# Substitutions in a minibinder against a DUF3168 domain-containing protein

Target, a DUF3168 domain-containing protein: MDPQQEIFTELRARLLRLFPNSVYDGALPDASTPYPFLYLGESTADDDANKSAVFGEVTQSVHVWMADVKKRGTLSSMMLDVKKVARAINRTKNFQWQVSGIHQTILPDKTTKTPLLHGVVEMTFSFS

Starting minibinder: SLLRRLIRRFERRGATFVAQMLERRLGDEDPSIDRLIEFLESNKEAFPEKSRELVDEVIEELEEERDRQ

Predicted starting complex, target first:
């Protein structure tokens, strides 16, 4: 099984349990989609043959959009939950996992009619 | 159109999130070159790091095209 697919599937399943009916992937959901919602962005996988204990890494992003710009604390709490979920993944069917890095940011999103807050959590998962 | 050509270019180069943001936010309008540049610059921090070099290349090309008009 492709490690990139295994970690994506596991992360998606765990996020859906925490945020029912609010997690999307593939095409961005249409404009009528209720806020807040999460979106699993694109991922990359890198095999690292130079390390004997780690077979590679998968980088996966999670985006969160919030309709009320005054709710920065709520957005931050949701992003913290994403990180906690990711850090709890230590095993999938064929691989062991550890989060080896996280980068996050919160940006205003003025590209819509009503301003939004846009959180991005970019996580690196090492597998072995 | 220019928008559609950019969307296809980002898709072909594996920058699928950038392509989808362009389609989702600008797909219903006929954006000017200035609008496209502003969109890419203002959202660049939300794009994956691996996509940012391509975004910069596209911005530079759009700026050159604008300067020729």
């Amino acid at each position: 099984m492709d490690p990139q697919q295994e970690i994506f599937t596991e992360l998606r399943a765990r996020l859906l349990r925490l945020f029912p009916n609010s997690v999307y992937d593939g095409a961005l959901p249409d404009a009528s989609t209720p806020y807040p919602f999460l979106y699993l962005g694109e991922s990359t996988a890198d095999d690292d043959a130079n390390k004997s204990a780690v077979f590679g890494e998968v980088t996966q992003s999670v985006h969160v959009w919030m309709a009320d710009v005054k709710k920065r604390g709520t957005l931050s709490s949701m992003m913290l939950d994403v990180k906690k979920v990711a850090r709890a993944i230590n095993r999938t069917k064929n691989f062991q996992w550890q989060v080896s890095g996280i980068h996050q940011t919160i940006l205003p999103d003025k590209t819509t009619k009503t301003p939004l807050l846009h959180g991005v959590v970019e996580m690196t998962f090492s597998f072995s | 159109s220019l928008l559609r050509r950019l969307i296809r270019r980002f898709e072909r180069r594996g920058a699928t999130f950038v392509a989808q943001m362009l389609e989702r936010r600008l797909g219903d309008e006929d954006p000017s070159i200035d609008r496209l540049i502003e969109f890419l610059e203002s959202n660049k921090e939300a794009f994956p790091e691996k996509s940012r070099e391509l975004v910069d290349e596209v911005i530079e090309e759009l700026e050159e095209e604008r300067d020729r008009q």

All structures and binding effects here are model predictions, so experiments might show something different.

## F17Y/Q20Y

Both substitutions sit in the binder's second helix. F17 rests against target Y39, E42, H63 and W65, while Q20 lies on target L28 and hydrogen-bonds to Y39 and the G26 backbone. The variant is a poorer predicted binder than the starting design, with no reliable pose. An added hydroxyl at 17 or a rigid ring at 20 may fit badly.

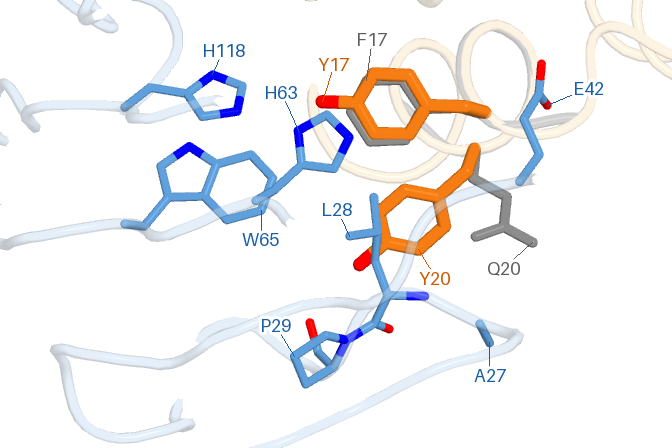
F17Y/Q20Y laid onto the earlier pose near target L28, H63 and W65, with old side chains gray, new ones orange and target residues blue. These views use one predicted model apiece and draw its polar contacts as dashes; a bond that most other predictions lack is treated as absent in the text.

## F39I/P48L

Binder F39, in the third helix, leans on target T111, and P48, in the following loop, meets target E42. This pair ranks lower and cannot be placed with confidence. Isoleucine's β-branch may strain the helix, or the loop may need proline's rigidity.

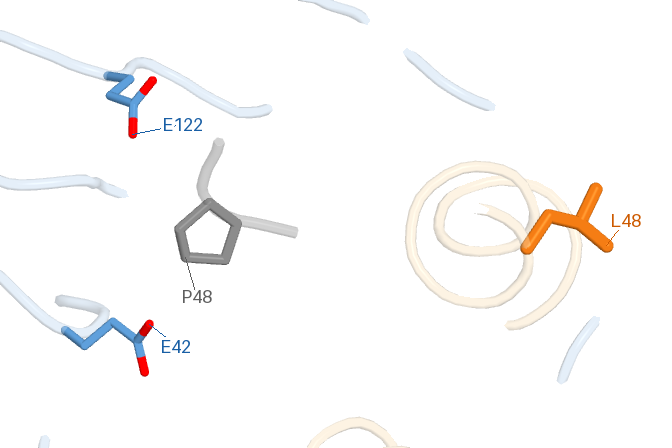
P48L laid onto the earlier pose, beside target E42 and E122.

## Q20A/A46E

Binder Q20 loses the amide that reaches target G26 and Y39, and a charge replaces A46, which grazes target H63, L107, H118 and V120 from the third helix. The combination is predicted to diminish binding, and its pose is uncertain. Alanine cannot make those side-chain hydrogen bonds, and glutamate probably suits the partly hydrophobic patch poorly.

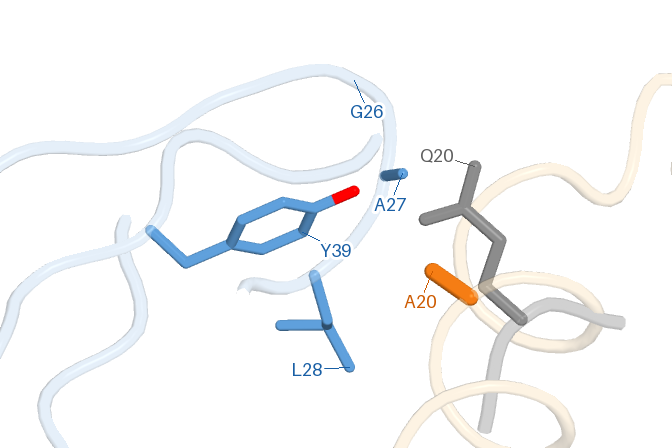
Q20A with target G26, L28 and Y39.

## Q20W/F39R

A large ring replaces binder Q20 beside target L28, and a cation replaces F39 against target T111. The variant underperforms in silico, without a dependable binding mode. Every replacement of Q20 so far has fared poorly, hinting that a slender polar side chain fits there, though each came with another substitution.

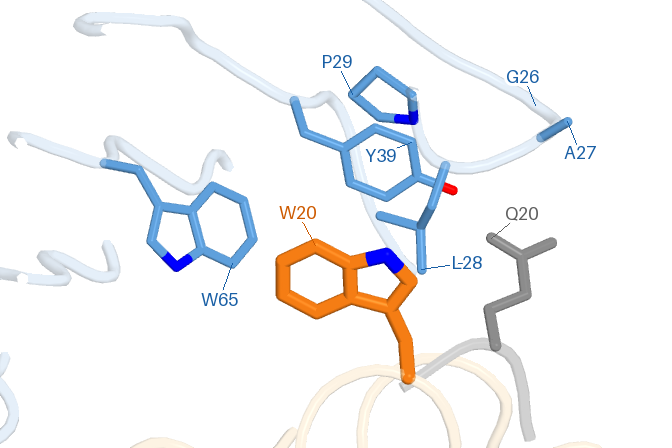
Q20W among target G26, L28, Y39 and W65.

## F17L/R24Y

Binder F17 lies among target Y39, H63 and W65. Farther along the second helix, R24 covers target L28 and hydrogen-bonds to the backbone of P29 and D30. Replacing both is computed to be unfavorable, and no convincing pose emerges. Leucine lacks phenylalanine's flat face, and tyrosine is unlikely to reproduce arginine's several hydrogen bonds.

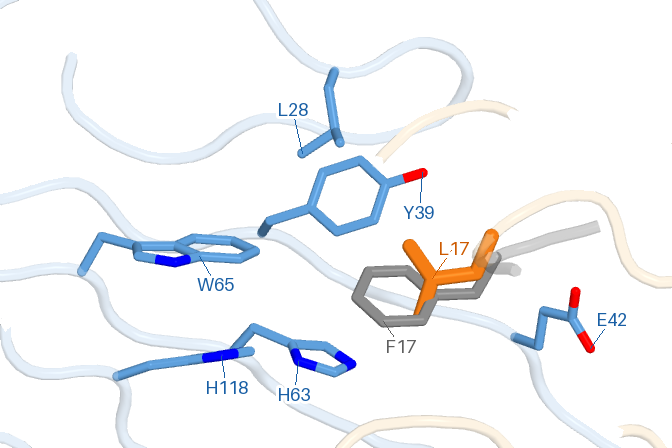
F17L near target Y39, H63 and W65.

## R4E/N43Q

Binder R4, in the first helix, has no persistent target contact, and N43, in the third, only brushes target T111. The variant is a far better predicted binder and becomes the best design so far, so both substitutions carry forward.

Q43 now packs against target T111, while E4 stays out of contact. Binder Q20 gains contact with target A27, and A46 takes over from E45 against target L107. Glutamine's extra methylene plausibly improves its reach, but E4 could also help by easing repulsion in an arginine-rich helix.

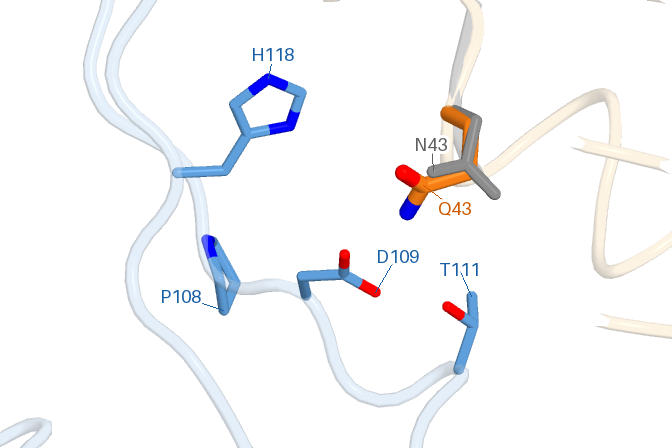
N43Q beside target P108, T111 and H118.

## G14D/F39S

Binder G14 sits in the loop before the second helix, just touching target E42, and F39 rests on target T111. Against the best design so far, this variant ranks much lower and has no trustworthy pose. Aspartate could repel the target glutamate or distort the turn, while serine gives up most of the hydrophobic bulk at 39.

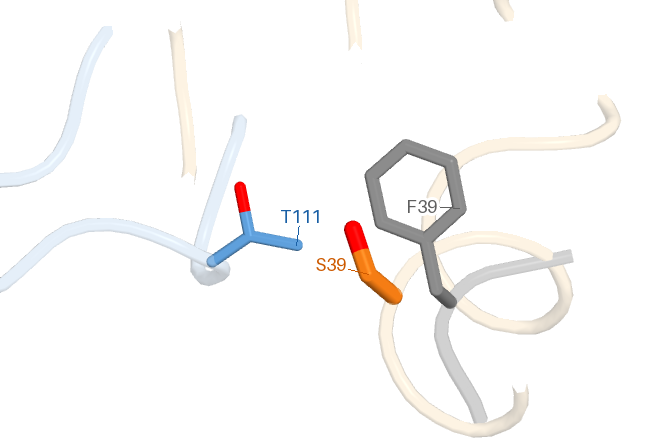
F39S next to target T111.

## M21L/A46I

Binder M21 reaches from the second helix to target L28 and W65, and A46 sits against target L107. Putting branched side chains at both is predicted to diminish binding sharply, leaving the placement unresolved. Methionine's flexibility may matter, or isoleucine may be too large for the space at 46.

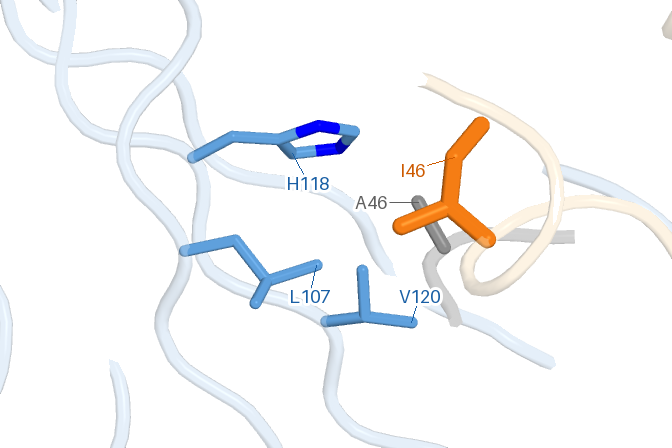
A46I facing target L107, H118 and V120.

## Q43V/E45V

In the binder's third helix, Q43 contacts target T111 and E45 skims target T105. Two valines here underperform badly in silico, with no reliable pose. Valine lacks glutamine's reach and amide, and two β-branched residues so close together probably weaken the helix.

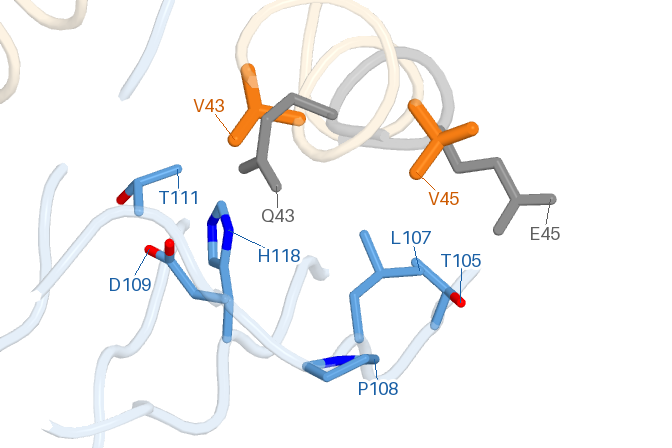
Q43V/E45V near target T105, L107 and T111.

## A46L/K50A

Binder A46 lies on target L107, and K50, in the fourth helix, forms a salt bridge with target D46. The variant is a much poorer predicted binder whose pose is unclear. Alanine cannot keep the salt bridge, but the pattern at binder position 46 also suggests crowding, since glutamate, isoleucine and leucine all appear in lower-ranked variants.

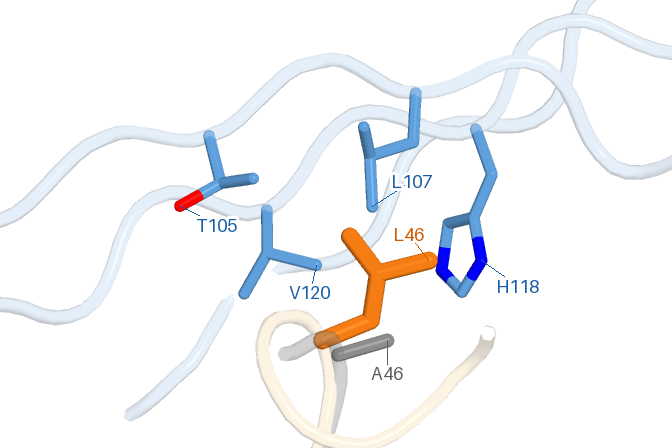
A46L against target L107, H118 and V120.

## A15S/R24M

Binder A15, a loop residue, scarcely meets target E42, whereas R24 packs against target L28 and hydrogen-bonds to the L28 and P29 backbone. The pair ranks lower.

S15 makes no lasting contact, and binder Q20 loses target A27. M24 keeps the packing on target L28 but neither hydrogen bond, suggesting that arginine's polar tip matters as well as its hydrocarbon stem.

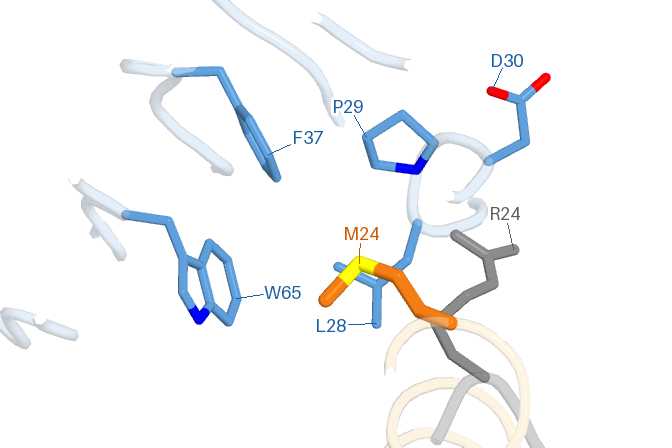
R24M beside target L28, P29 and D30.

## F17R/M21V

Binder F17 and M21, a helical turn apart, together cover target L28, Y39, H63 and W65. These substitutions are computed to be strongly unfavorable, and the binder finds no convincing placement. Arginine would bring a charge into a largely hydrophobic patch, and valine is probably too short to stand in for methionine.

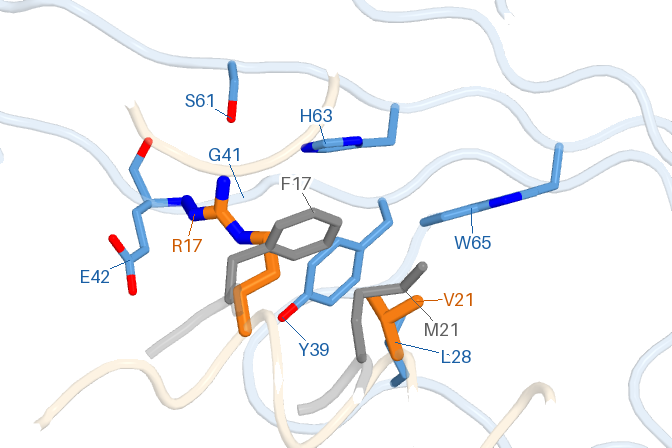
F17R/M21V over target L28, Y39, H63 and W65.

## M21W/P48N

Binder M21 contacts target L28 and W65, and P48 contacts target E42. This variant underperforms in silico.

Both new residues keep those partners. Binder F17 gains packing on target E42, Q20 loses target A27, and E45 replaces A46 against target L107. A bulkier ring or a looser loop may reseat the helices, but the contacts offer no clear explanation.

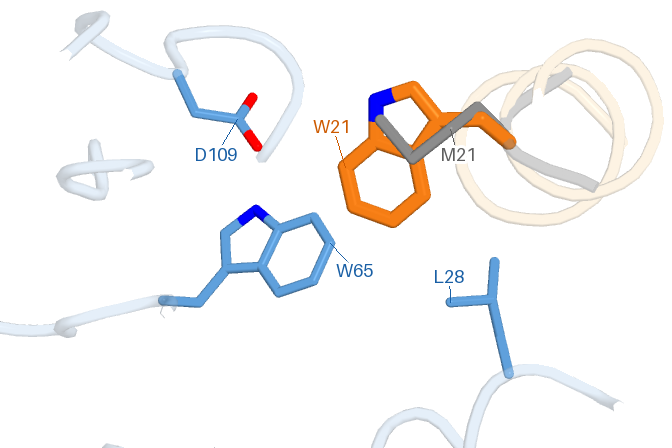
M21W with target L28 and W65.

## R35Q/A46G

Both sites are in the binder's third helix, where R35 glances off target T111 and A46 packs against target L107. The variant outperforms the best design so far in silico and takes its place.

Q35 remains peripheral, and G46 only grazes target H63, L107 and V120. Binder F17 gains target L28, and R24 gains target F37 and a hydrogen bond to the D30 backbone. Meanwhile, binder T16 and F17 lose their backbone hydrogen bonds to target E42, and Q20 loses target A27. Removing a methyl may let the binder settle differently, consistent with limited room at 46, although Q35 could contribute.

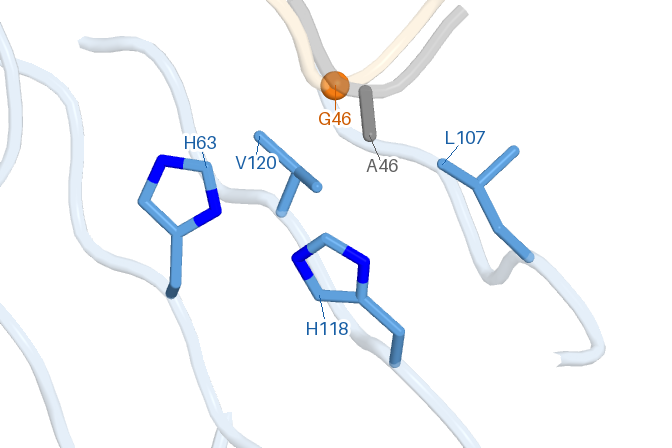
A46G opposite target H63, L107 and V120.

## E29R/S42L

Binder E29, in the loop after the second helix, rests on target T112, and S42, in the third helix, lightly touches target L107 and P108. The variant ranks far below the best design so far.

R29 hydrogen-bonds to the target T111 backbone, and L42 merely brushes target L107. The backbone bonds to target E42 return, as does binder Q20's bond to target Y39. However, binder F17 leaves target L28, and R24 loses its bonds to target D30 and Y35. The contacts lost may matter more than those regained.

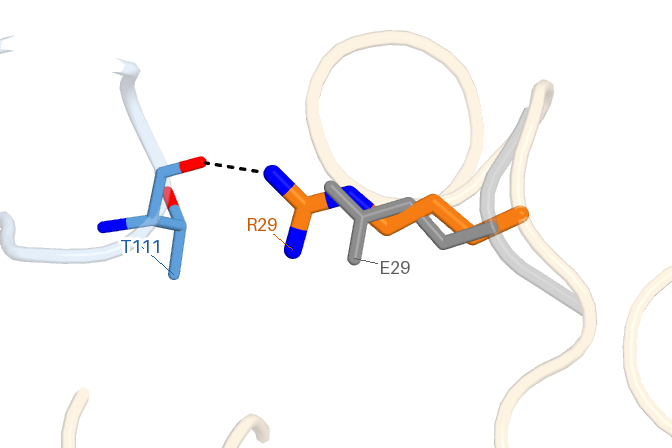
E29R near target T111, with the old binder laid onto the new pose.

## R24M/E29W

Binder R24 packs against target L28 and F37 and hydrogen-bonds to Y35 and the P29 and D30 backbone, while E29 touches target T112. Changing both is predicted to diminish binding greatly.

M24 retains only target L28, and W29 moves onto target T111. Binder M21 gains target H118, but R25 loses its hold on target T112, T114 and L116. The added hydrophobic contacts apparently cannot make up for the missing hydrogen bonds.

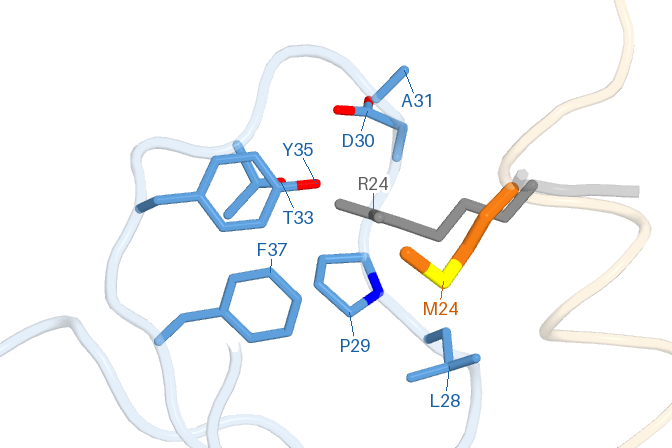
R24M among target L28, P29, D30, Y35 and F37.

## R24K/L26F

Lysine keeps the charge of binder R24, which grips the target's L28–D30 loop, Y35 and F37. Binder L26, in a loop, makes only marginal contact with target T111 and T112. The result is a far poorer predicted binder.

The pose shifts, K24 barely reaches the target, and F26 has no stable contact. The backbone bonds to target E42 reappear, but binder F17 loses target L28, R25 loses its salt bridge to target D109, and E49 approaches the like-charged target E122. Charge alone seems insufficient at 24, though F26 may share responsibility.

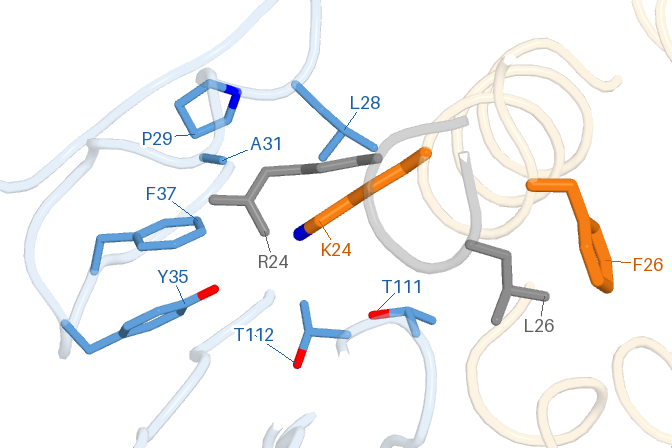
R24K/L26F near target L28, Y35, F37 and T111.

## F39L/K44R

In the binder's third helix, F39 leans on target T111 and K44 has no consistent target contact. This pair is predicted to boost binding, and both substitutions are kept.

L39 only skims target D109 and T111, and R44 still has no steady partner. Binder Q43 gains a hydrogen bond to the target L107 backbone and Q20 regains target A27, while R25 loses bonds to target T112 and T114 and contact with L116. Leucine may preserve hydrophobic bulk and helix geometry better than isoleucine, arginine or serine while freeing space near Q43, but its effect cannot be separated from that of R44.

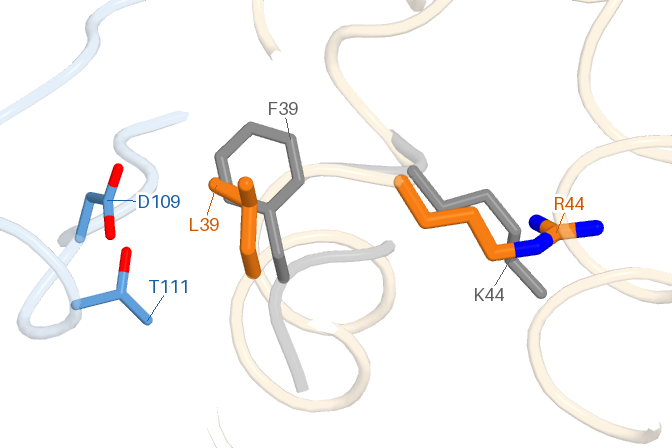
F39L beside target D109 and T111.

## The resulting design

The best design overall carries R4E/R35Q/F39L/N43Q/K44R/A46G. It ranks far higher than the starting design, and its interface is predicted with confidence.

Final sequence: SLLERLIRRFERRGATFVAQMLERRLGDEDPSIDQLIELLESQREGFPEKSRELVDEVIEELEEERDRQ

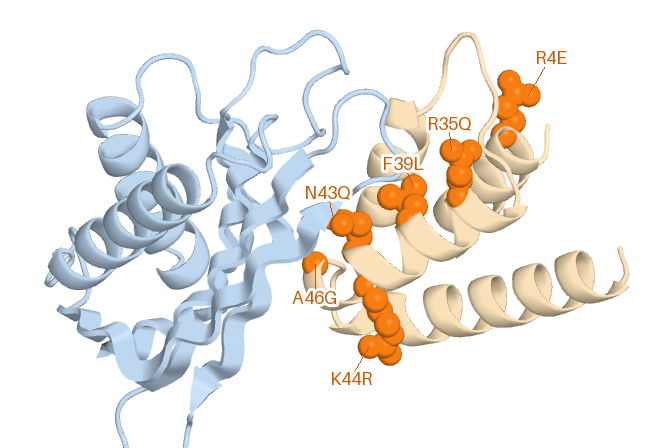
The whole final complex, with the target pale blue, the binder pale orange and side chains that differ from the start as orange spheres.

## What this target wants from a binder

Because the substitutions came in pairs, these preferences are inferences. On the binder's second helix, the predictions favor phenylalanine at 17 and flexible methionine at 21, covering target L28, Y39, H63 and W65. They also favor glutamine at 20 against target A27 and L28, and arginine at 24, which packs on target L28 and F37 while hydrogen-bonding to Y35 and the P29 and D30 backbone.

On the third helix, they favor glutamine at 43, whose amide reaches target H118 and the L107 and P108 backbone, along with leucine at 39 and a minimal residue at 46. Binder R25, E38, E45 and P48 complete the interface against target T112, T111, L107 and E42, respectively.

The predictions argue against bulk at binder position 46, β-branched residues at the third-helix sites tried, replacing F17, Q20 or M21, and trading R24 for a side chain that keeps only its charge or only its hydrophobic reach.